Editing an antibody against the ferredoxin-type protein NapF

A proline, set just after a cysteine in a loop, marks the site on NapF from a Rhodocyclaceae bacterium where this antibody Fv is modelled to sit.

Target: MRSSGASSLQPQRRLFLLGRVVSRTFPRPPGTLPDADLASQCDACGLCAQACPSHIIVMTERLPRLDFSAGECTFCQRCGEACPTGAIRPSEERRLSWQATIGAACLAIRGVECRTCGEHCDARAIRFRPVAGRPRLPEVDPESCTGCGACMAPCPTAAIEFNPMTECTA

Starting design: VH: EVQLVQSGAEVKKPGESLRISCKGSGYSFTNSIISWVRQMPGKGLEWMGRIHPKFDIINYSPSFQGHVTLSADKSISTAYLQWSSLKASDTAIYYCARRALKELKSSFSWGQGTLVTVSS VL: DIQMTQSPSSLSASVGDRVTITCRASQSKSNNLNWYQQKPGKAPKLLIYAVDKLQSGVPSRFSGRLSGTDFTLTISSLQPEDFATYYCQQSDYPLITFGQGTKVEIK

This is the structural model for those sequences.
Amino acid sequence: MRSSGASSLQPQRRLFLLGRVVSRTFPRPPGTLPDADLASQCDACGLCAQACPSHIIVMTERLPRLDFSAGECTFCQRCGEACPTGAIRPSEERRLSWQATIGAACLAIRGVECRTCGEHCDARAIRFRPVAGRPRLPEVDPESCTGCGACMAPCPTAAIEFNPMTECTA
Amino acid sequence: EVQLVQSGAEVKKPGESLRISCKGSGYSFTNSIISWVRQMPGKGLEWMGRIHPKFDIINYSPSFQGHVTLSADKSISTAYLQWSSLKASDTAIYYCARRALKELKSSFSWGQGTLVTVSS
Amino acid sequence: DIQMTQSPSSLSASVGDRVTITCRASQSKSNNLNWYQQKPGKAPKLLIYAVDKLQSGVPSRFSGRLSGTDFTLTISSLQPEDFATYYCQQSDYPLITFGQGTKVEIK
Repeated sequence: MRSSGASSLQPQRRLFLLGRVVSRTFPRPPGTLPDADLASQCDACGLCAQACPSHIIVMTERLPRLDFSAGECTFCQRCGEACPTGAIRPSEERRLSWQATIGAACLAIRGVECRTCGEHCDARAIRFRPVAGRPRLPEVDPESCTGCGACMAPCPTAAIEFNPMTECTA
Repeated sequence: EVQLVQSGAEVKKPGESLRISCKGSGYSFTNSIISWVRQMPGKGLEWMGRIHPKFDIINYSPSFQGHVTLSADKSISTAYLQWSSLKASDTAIYYCARRALKELKSSFSWGQGTLVTVSS
Repeated sequence: DIQMTQSPSSLSASVGDRVTITCRASQSKSNNLNWYQQKPGKAPKLLIYAVDKLQSGVPSRFSGRLSGTDFTLTISSLQPEDFATYYCQQSDYPLITFGQGTKVEIK
């Protein structure tokens, strides 16, 4: 079996010694159960990956994860419709729990004009802030970012990472 | 009641083609995944592949890739297993097996089996 | 190599005996393992689904359990109709895998 390409994420070690299960180590398809319930419900059949028109769902440790190196989530609900157990359910929510962050390899941060991520962001979540004497700097608006991953593959220096929103005070 | 009724026994010669069928009733065909399972005389169960009729997704076991073709006709709730050129080693009982979608039960409901005999 | 190892391949037992059959899976937290009974000339029949759930109409002497990476089928008191071959079955993306089978014979 050949996966969709190199993974940009490292698996997290489980930390039972801290009195909690560390969940949410990977971005999941829309409508996926919380990680605590996912392992008991998912039967590792891979039908969600095969139904995904963007081919961004990869089975890792027998569970589905998103790998945006091959494309983006279009929120089409096919993965939930294909899932036989209900571990992924069709969802009308058009926002994932992970969002884009711009890293130091960004051309604009390094002084080279680049707007590629903004051109691929349909949610218009990436704005370019003026900076005197430098190219405009991309900034991700967390309120607007859907987590779709569209900006990741086109980035010429692979400067975009996806991180969970677990740092919110909610 | 969920029922899977398979076509009757077949006696064939090597090199001949064959298509056997599995007709379902008592459930939504598009709410199903249909697998085919081979059992050679005196041997265990071997999964050959599956079809997801709603999306026309087909997966083959590596041992059967290129040797058989799976298909389905949704209009008559029927799945098919087909050989373009039979070998004597294809002599076996072939089961179709259904898994329901959107249920915690991931197990198969089985057809009665189709005996295929391939001999000169 | 097979990723699901079923043992023993056969056993002899008497009516009333307690019988245990084991399948070892490649991953301990996989989720949906099923047990089937097959008698000669018949299609397999579901006994246990989702590791430990008894199928409707199956006698309570049959039970399933997971311990570590080992899935077990137990028949608490073997009856004459239980002499058959037993298979475990699990999904292992992208494949579905059956154990090799355990033939339970009259001693």

All structures, and all verdicts on whether binding rises, falls or holds, are computed rather than measured. Numbering runs sequentially along each chain. Each mutant is built on the incumbent, the best design so far.

Heavy-chain L101A and S106V come with light-chain Y93R. The leucine rests on target P84, the serine grazes D43, and the tyrosine meets A44, C45, G46 and M59. Does predicted binding weaken? Result: Yes, greatly. No reliable pose emerges, and the blame cannot be divided among the edits.

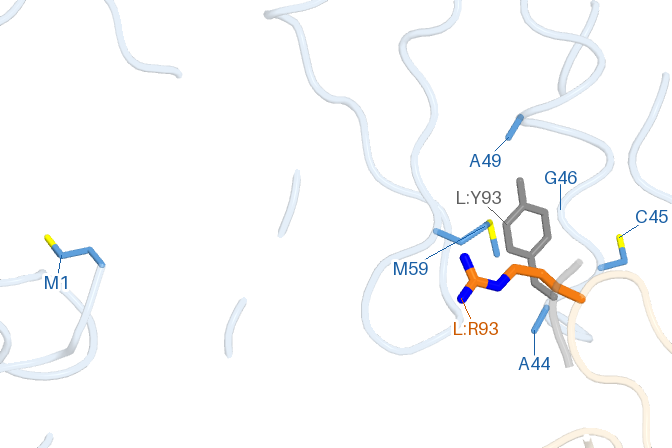
Light-chain Y93R, old side chain gray and new orange, with target M1, A44, C45, G46, A49 and M59 in blue. Throughout, dashed lines are the polar contacts of just the one model drawn; only those that persist from model to model count as bonds in the text.

Heavy-chain L104P replaces a CDR-H3 leucine lying against target Q41. Is this mutant predicted to beat the incumbent? Result: No, they are on par, and the incumbent stays. Proline finds no lasting contact, and light-chain S91 loses its hydrogen bond to target R62, so both contacts seem dispensable here.

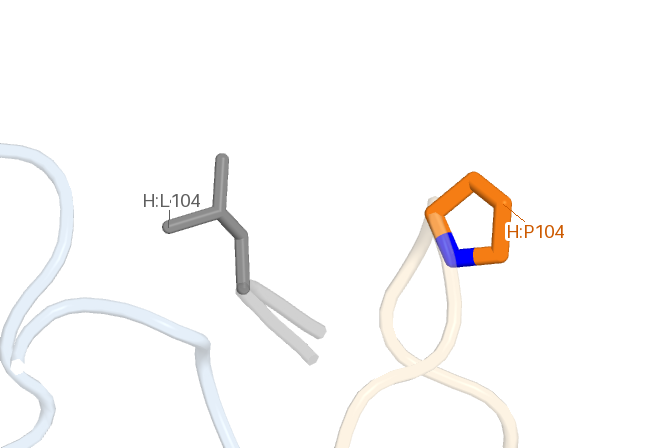
Heavy-chain L104P, with the old binder overlaid on the new pose.

Heavy-chain I58H, E103L and L104H change residues that respectively graze target Q50, bond backbone to backbone with P84, and touch Q41. True or false: predicted binding stays about equal? Result: True, and the incumbent stays. Heavy-chain L103 now leans on target G86 and R89, while heavy-chain H52 loses its bond to target A82 and both new histidines only skim the surface. Gains may offset losses.

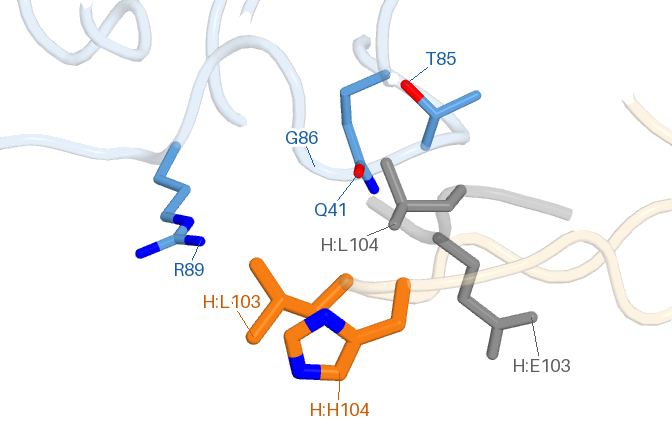
Heavy-chain E103L and L104H with target Q41, T85, G86 and R89.

Heavy-chain R99D replaces a CDR-H3 arginine that forms a salt bridge with target D43 and touches P84. Would you keep it or drop it? Result: Drop it; predicted binding suffers. The pose is uncertain, but an acid facing target D43 probably turns attraction into repulsion.

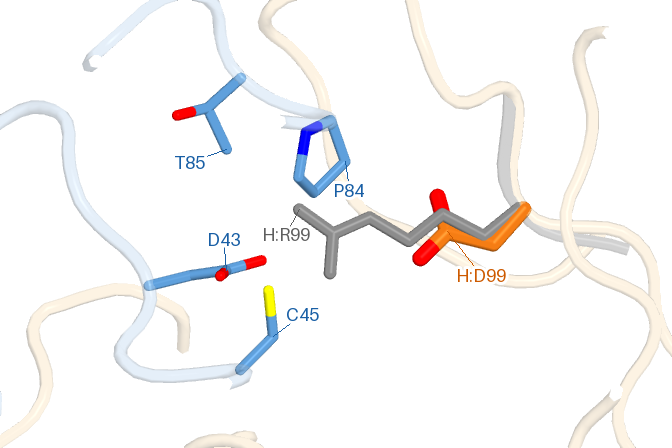
Heavy-chain R99D, overlaid on the earlier pose, with target D43, C45, P84 and T85.

Heavy-chain F55Y and A100S come with light-chain D92M. The phenylalanine covers target R78, E81 and A82, the alanine grazes P84, and the aspartate pairs with R62. Is predicted binding preserved, improved or reduced? Result: Reduced, with no dependable pose. Losing the salt bridge to target R62 is a plausible cause, though no edit is isolated.

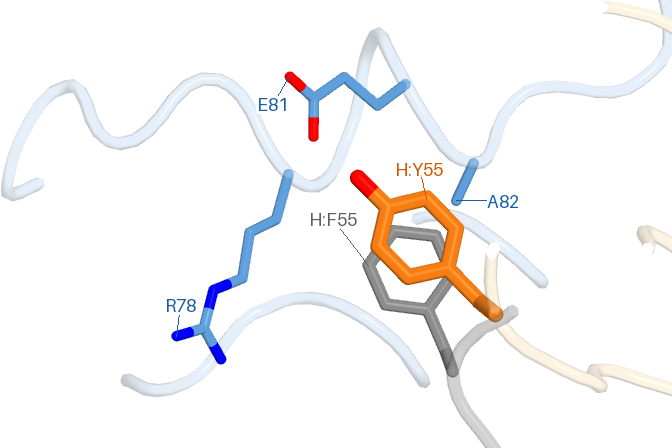
Heavy-chain F55Y with target R78, E81 and A82.

Heavy-chain I57W comes with light-chain S91Y. The isoleucine sits against the target helix at Q50 and A51, and the serine's backbone bonds to R62. Is the mutant expected to be less sticky? Result: Yes, much less. It cannot be placed with confidence; either larger ring might crowd the interface.

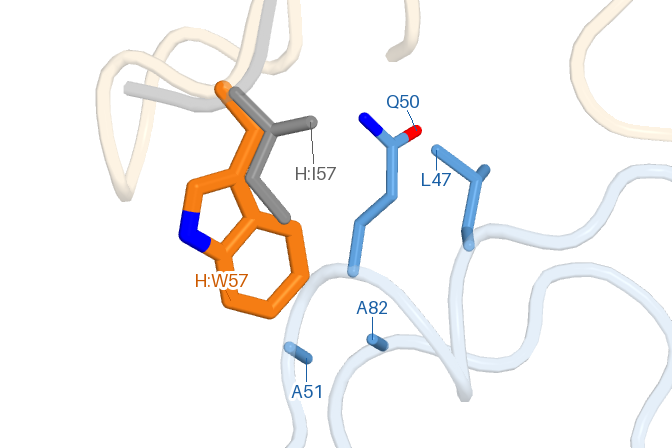
Heavy-chain I57W, overlaid on the earlier pose, with target L47, Q50, A51 and A82.

Heavy-chain F55L and K102Y replace the ring over target R78, E81 and A82 and a CDR-H3 lysine bonded to the backbone of G80, E81, C83 and P84. Is this a better binder by prediction? Result: Yes, and it becomes the incumbent. Leucine still touches target E81 and A82, tyrosine bonds to the backbone of E81 and P84, and heavy-chain K54 reaches target E81. Some contacts with target L47 and R62 vanish, so the contacts do not clearly explain the gain.

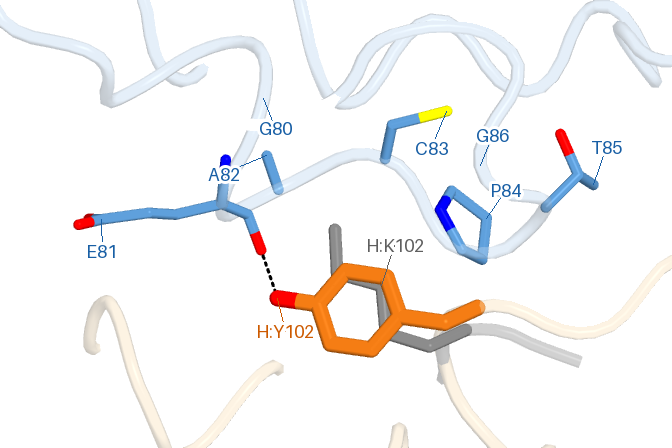
Heavy-chain K102Y with target G80 through G86.

Heavy-chain I58V, L101M and E103D alter residues that respectively graze target Q50, rest on P84 and bond to its backbone. True or false: mutant and incumbent are predicted to bind about equally? Result: False; the mutant is predicted to bind better, and all three edits carry forward. Methionine spans target C83 and P84, and aspartate keeps the backbone bond. Heavy-chain Y102 trades its bond to target E81 for contact with G86 and R89. Together, the edits may seat CDR-H3 more snugly.

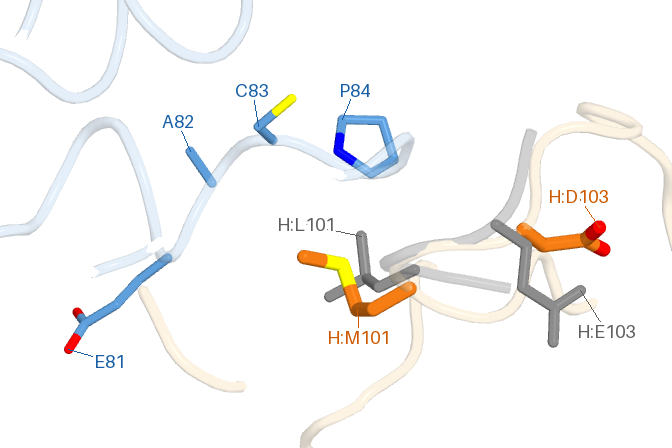
Heavy-chain L101M and E103D with target E81, A82, C83 and P84.

Heavy-chain L55P and Y102G remove the leucine on target E81 and A82 and the ring on G86 and R89. Keep or drop? Result: Drop; computed binding suffers badly, and no trustworthy pose remains. Proline may distort CDR-H2, while glycine gives up the ring and may loosen CDR-H3.

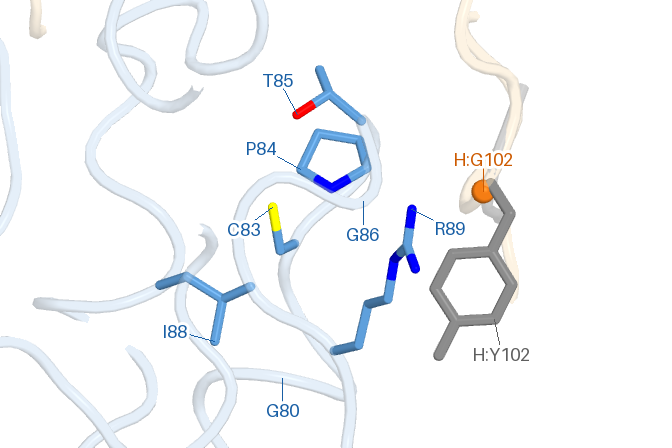
Heavy-chain Y102G with target residues including P84, G86 and R89.

Heavy-chain Y102F and L104I strip the hydroxyl from that same ring and reshape the leucine touching target Q41 and T85. Does modelled binding hold, rise or fall? Result: It falls. Phenylalanine keeps target P84 and G86 but loses R89, and isoleucine makes no stable contact. Either loss could matter.

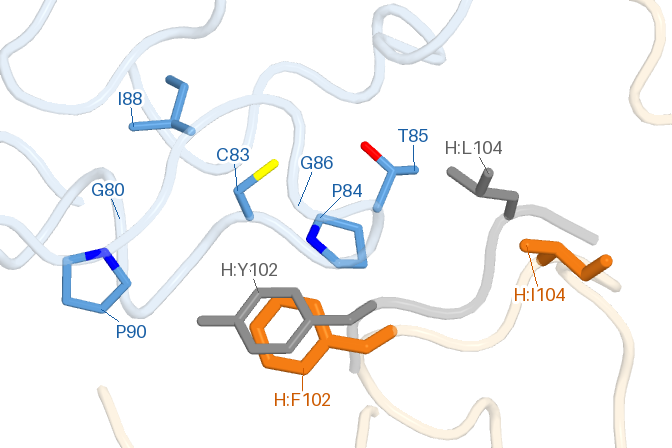
Heavy-chain Y102F and L104I with target residues including P84, T85 and G86.

Heavy-chain R50A, R99K and Y102L change the arginine on target L47, the arginine paired with D43, and the ring on G86 and R89. Does the predicted grip loosen? Result: Yes. Neither alanine nor lysine holds a contact, and leucine keeps the bond to target P84 but leans on T85. Positive charge alone may not secure the salt bridge, although the edits' effects cannot be separated.

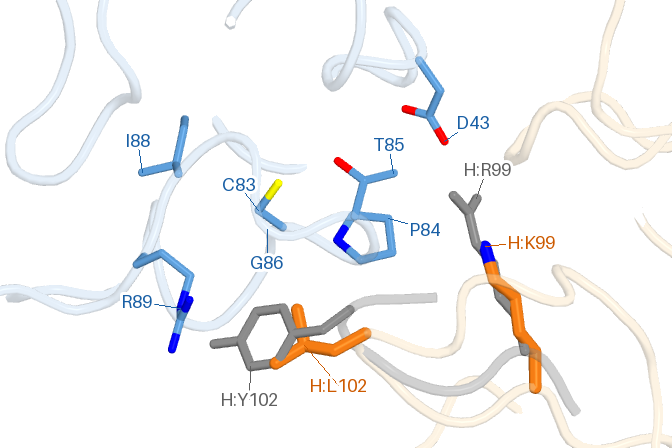
Heavy-chain Y102L and R99K with target residues including D43, P84 and T85.

Heavy-chain Y102K puts the original lysine in place of the ring on target G86 and R89. Is it predicted to outdo the incumbent? Result: No, it is poorer. Lysine bonds to the backbone of target G80, C83 and P84, but the ring contacts go, as does the bond from heavy-chain H52 to target E81. In this setting, a broad ring seems worth more than extra hydrogen bonds.

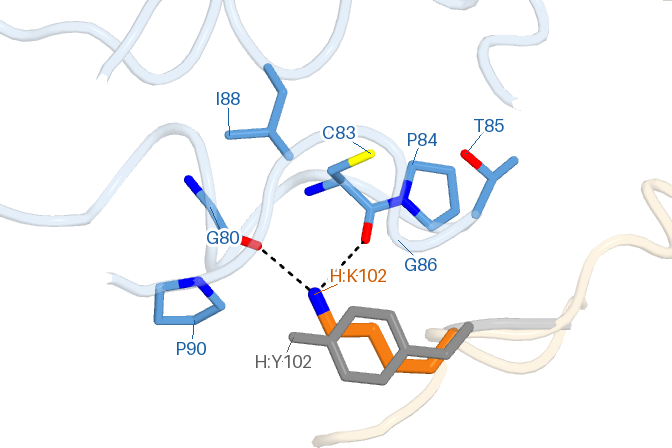
Heavy-chain Y102K with target residues including G80, C83 and P84.

Heavy-chain Y102H offers a smaller polar ring where tyrosine meets target G86 and R89. True or false: computed binding is about unchanged? Result: False; it is worse. Histidine touches target R89 and P90 but leaves G86, and a bond gained between heavy-chain R50 and target C45 does not compensate. Tyrosine's advantage may lie in covering target G86 and R89 together.

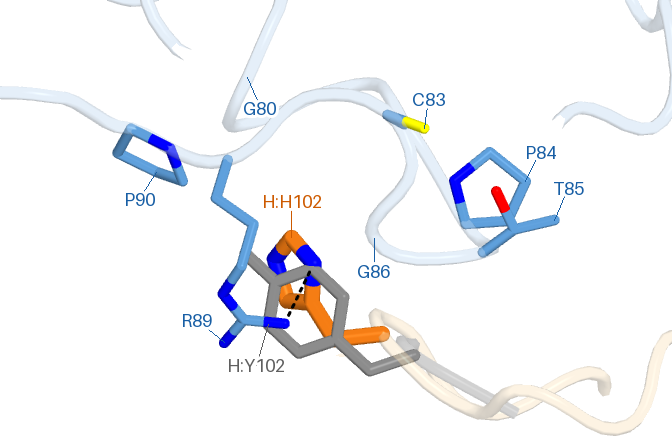
Heavy-chain Y102H with target residues including G86, R89 and P90.

Heavy-chain A100S, now alone, adds a hydroxyl to a residue that only brushes target P84. Would you keep it? Result: Drop it; predicted binding declines. Serine stays at the margin, yet heavy-chain K54 and Y102 lose target E81 and R89 respectively. The effect is probably indirect, through loop shape.

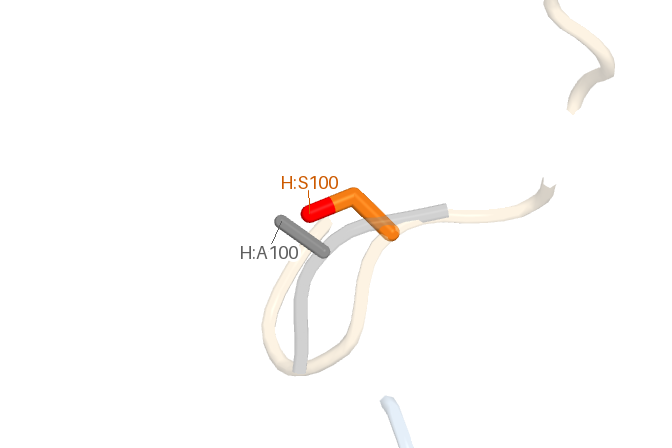
Heavy-chain A100S, with no target residue near enough to draw.

Heavy-chain M101D puts an acid where methionine lies over target C83 and P84. Is predicted binding preserved, improved or reduced? Result: Greatly reduced. Aspartate scarcely reaches target P84, and heavy-chain K54, R99 and L104 lose contacts, although others form with target C45, L47 and R62. A short, charged side chain likely suits this nonpolar patch poorly.

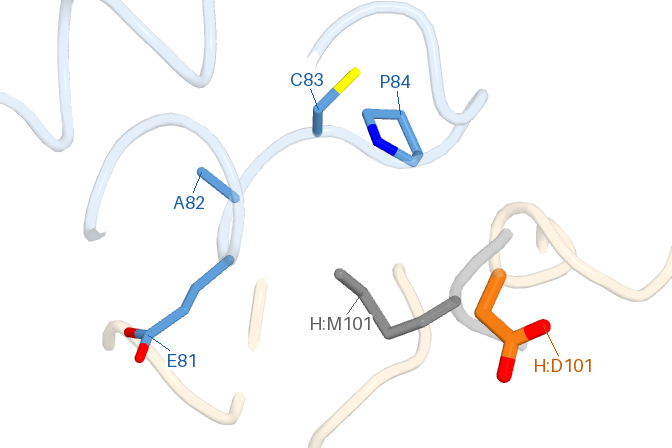
Heavy-chain M101D with target E81, A82, C83 and P84.

Light-chain Y93G removes a CDR-L3 ring that by now only skims target A44 and C45. Is the binder predicted to become less sticky? Result: No, far stickier by prediction, and it becomes the incumbent. Glycine bonds backbone to backbone with target D43, though heavy-chain K54 loses target E81. Less bulk and more flexibility probably let the loop approach.

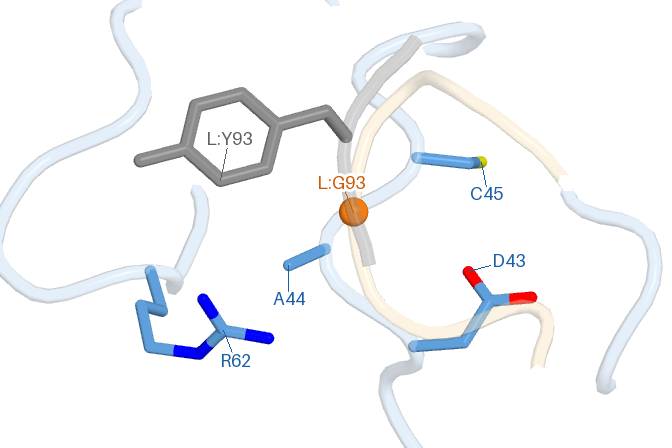
Light-chain Y93G with target D43, A44, C45 and R62.

The best design overall carries heavy-chain F55L, I58V, L101M, K102Y and E103D with light-chain Y93G. Its interface is modelled with confidence, and it is predicted to bind far better than the start.

Final design: VH: EVQLVQSGAEVKKPGESLRISCKGSGYSFTNSIISWVRQMPGKGLEWMGRIHPKLDIVNYSPSFQGHVTLSADKSISTAYLQWSSLKASDTAIYYCARRAMYDLKSSFSWGQGTLVTVSS VL: DIQMTQSPSSLSASVGDRVTITCRASQSKSNNLNWYQQKPGKAPKLLIYAVDKLQSGVPSRFSGRLSGTDFTLTISSLQPEDFATYYCQQSDGPLITFGQGTKVEIK

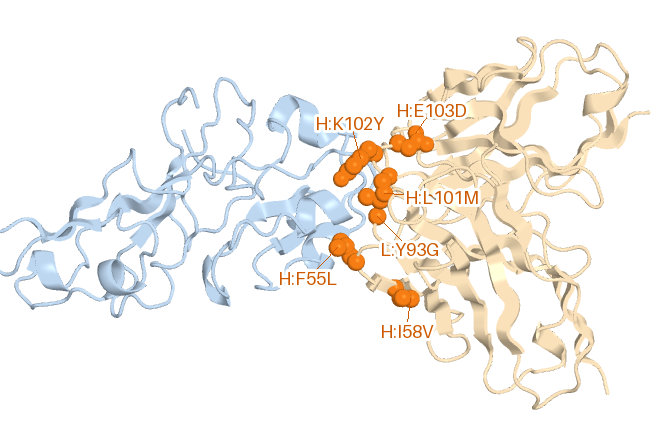
The final complex, target pale blue and binder pale orange, with side chains that differ from the start as orange spheres.

The predictions favor a binder that wraps CDR-H3 around target P84. That means a nonpolar side chain such as methionine at heavy-chain 101, alanine over serine at 100, backbone bonds from 102 and 103, and tyrosine at 102 to reach target G86 and R89. Opposite charges flank this core: heavy-chain R99 meets target D43, and light-chain D92, never edited alone, meets target R62.

Against the target helices, the predictions favor medium nonpolar residues at heavy-chain 55 and 57, though that evidence comes from combined edits. At light-chain 93 they favor glycine, whose backbone reaches target D43. They argue against aspartate at heavy-chain 99 or 101, against replacing heavy-chain Y102 and, less certainly, against bulky rings at heavy-chain 57 and light-chain 91.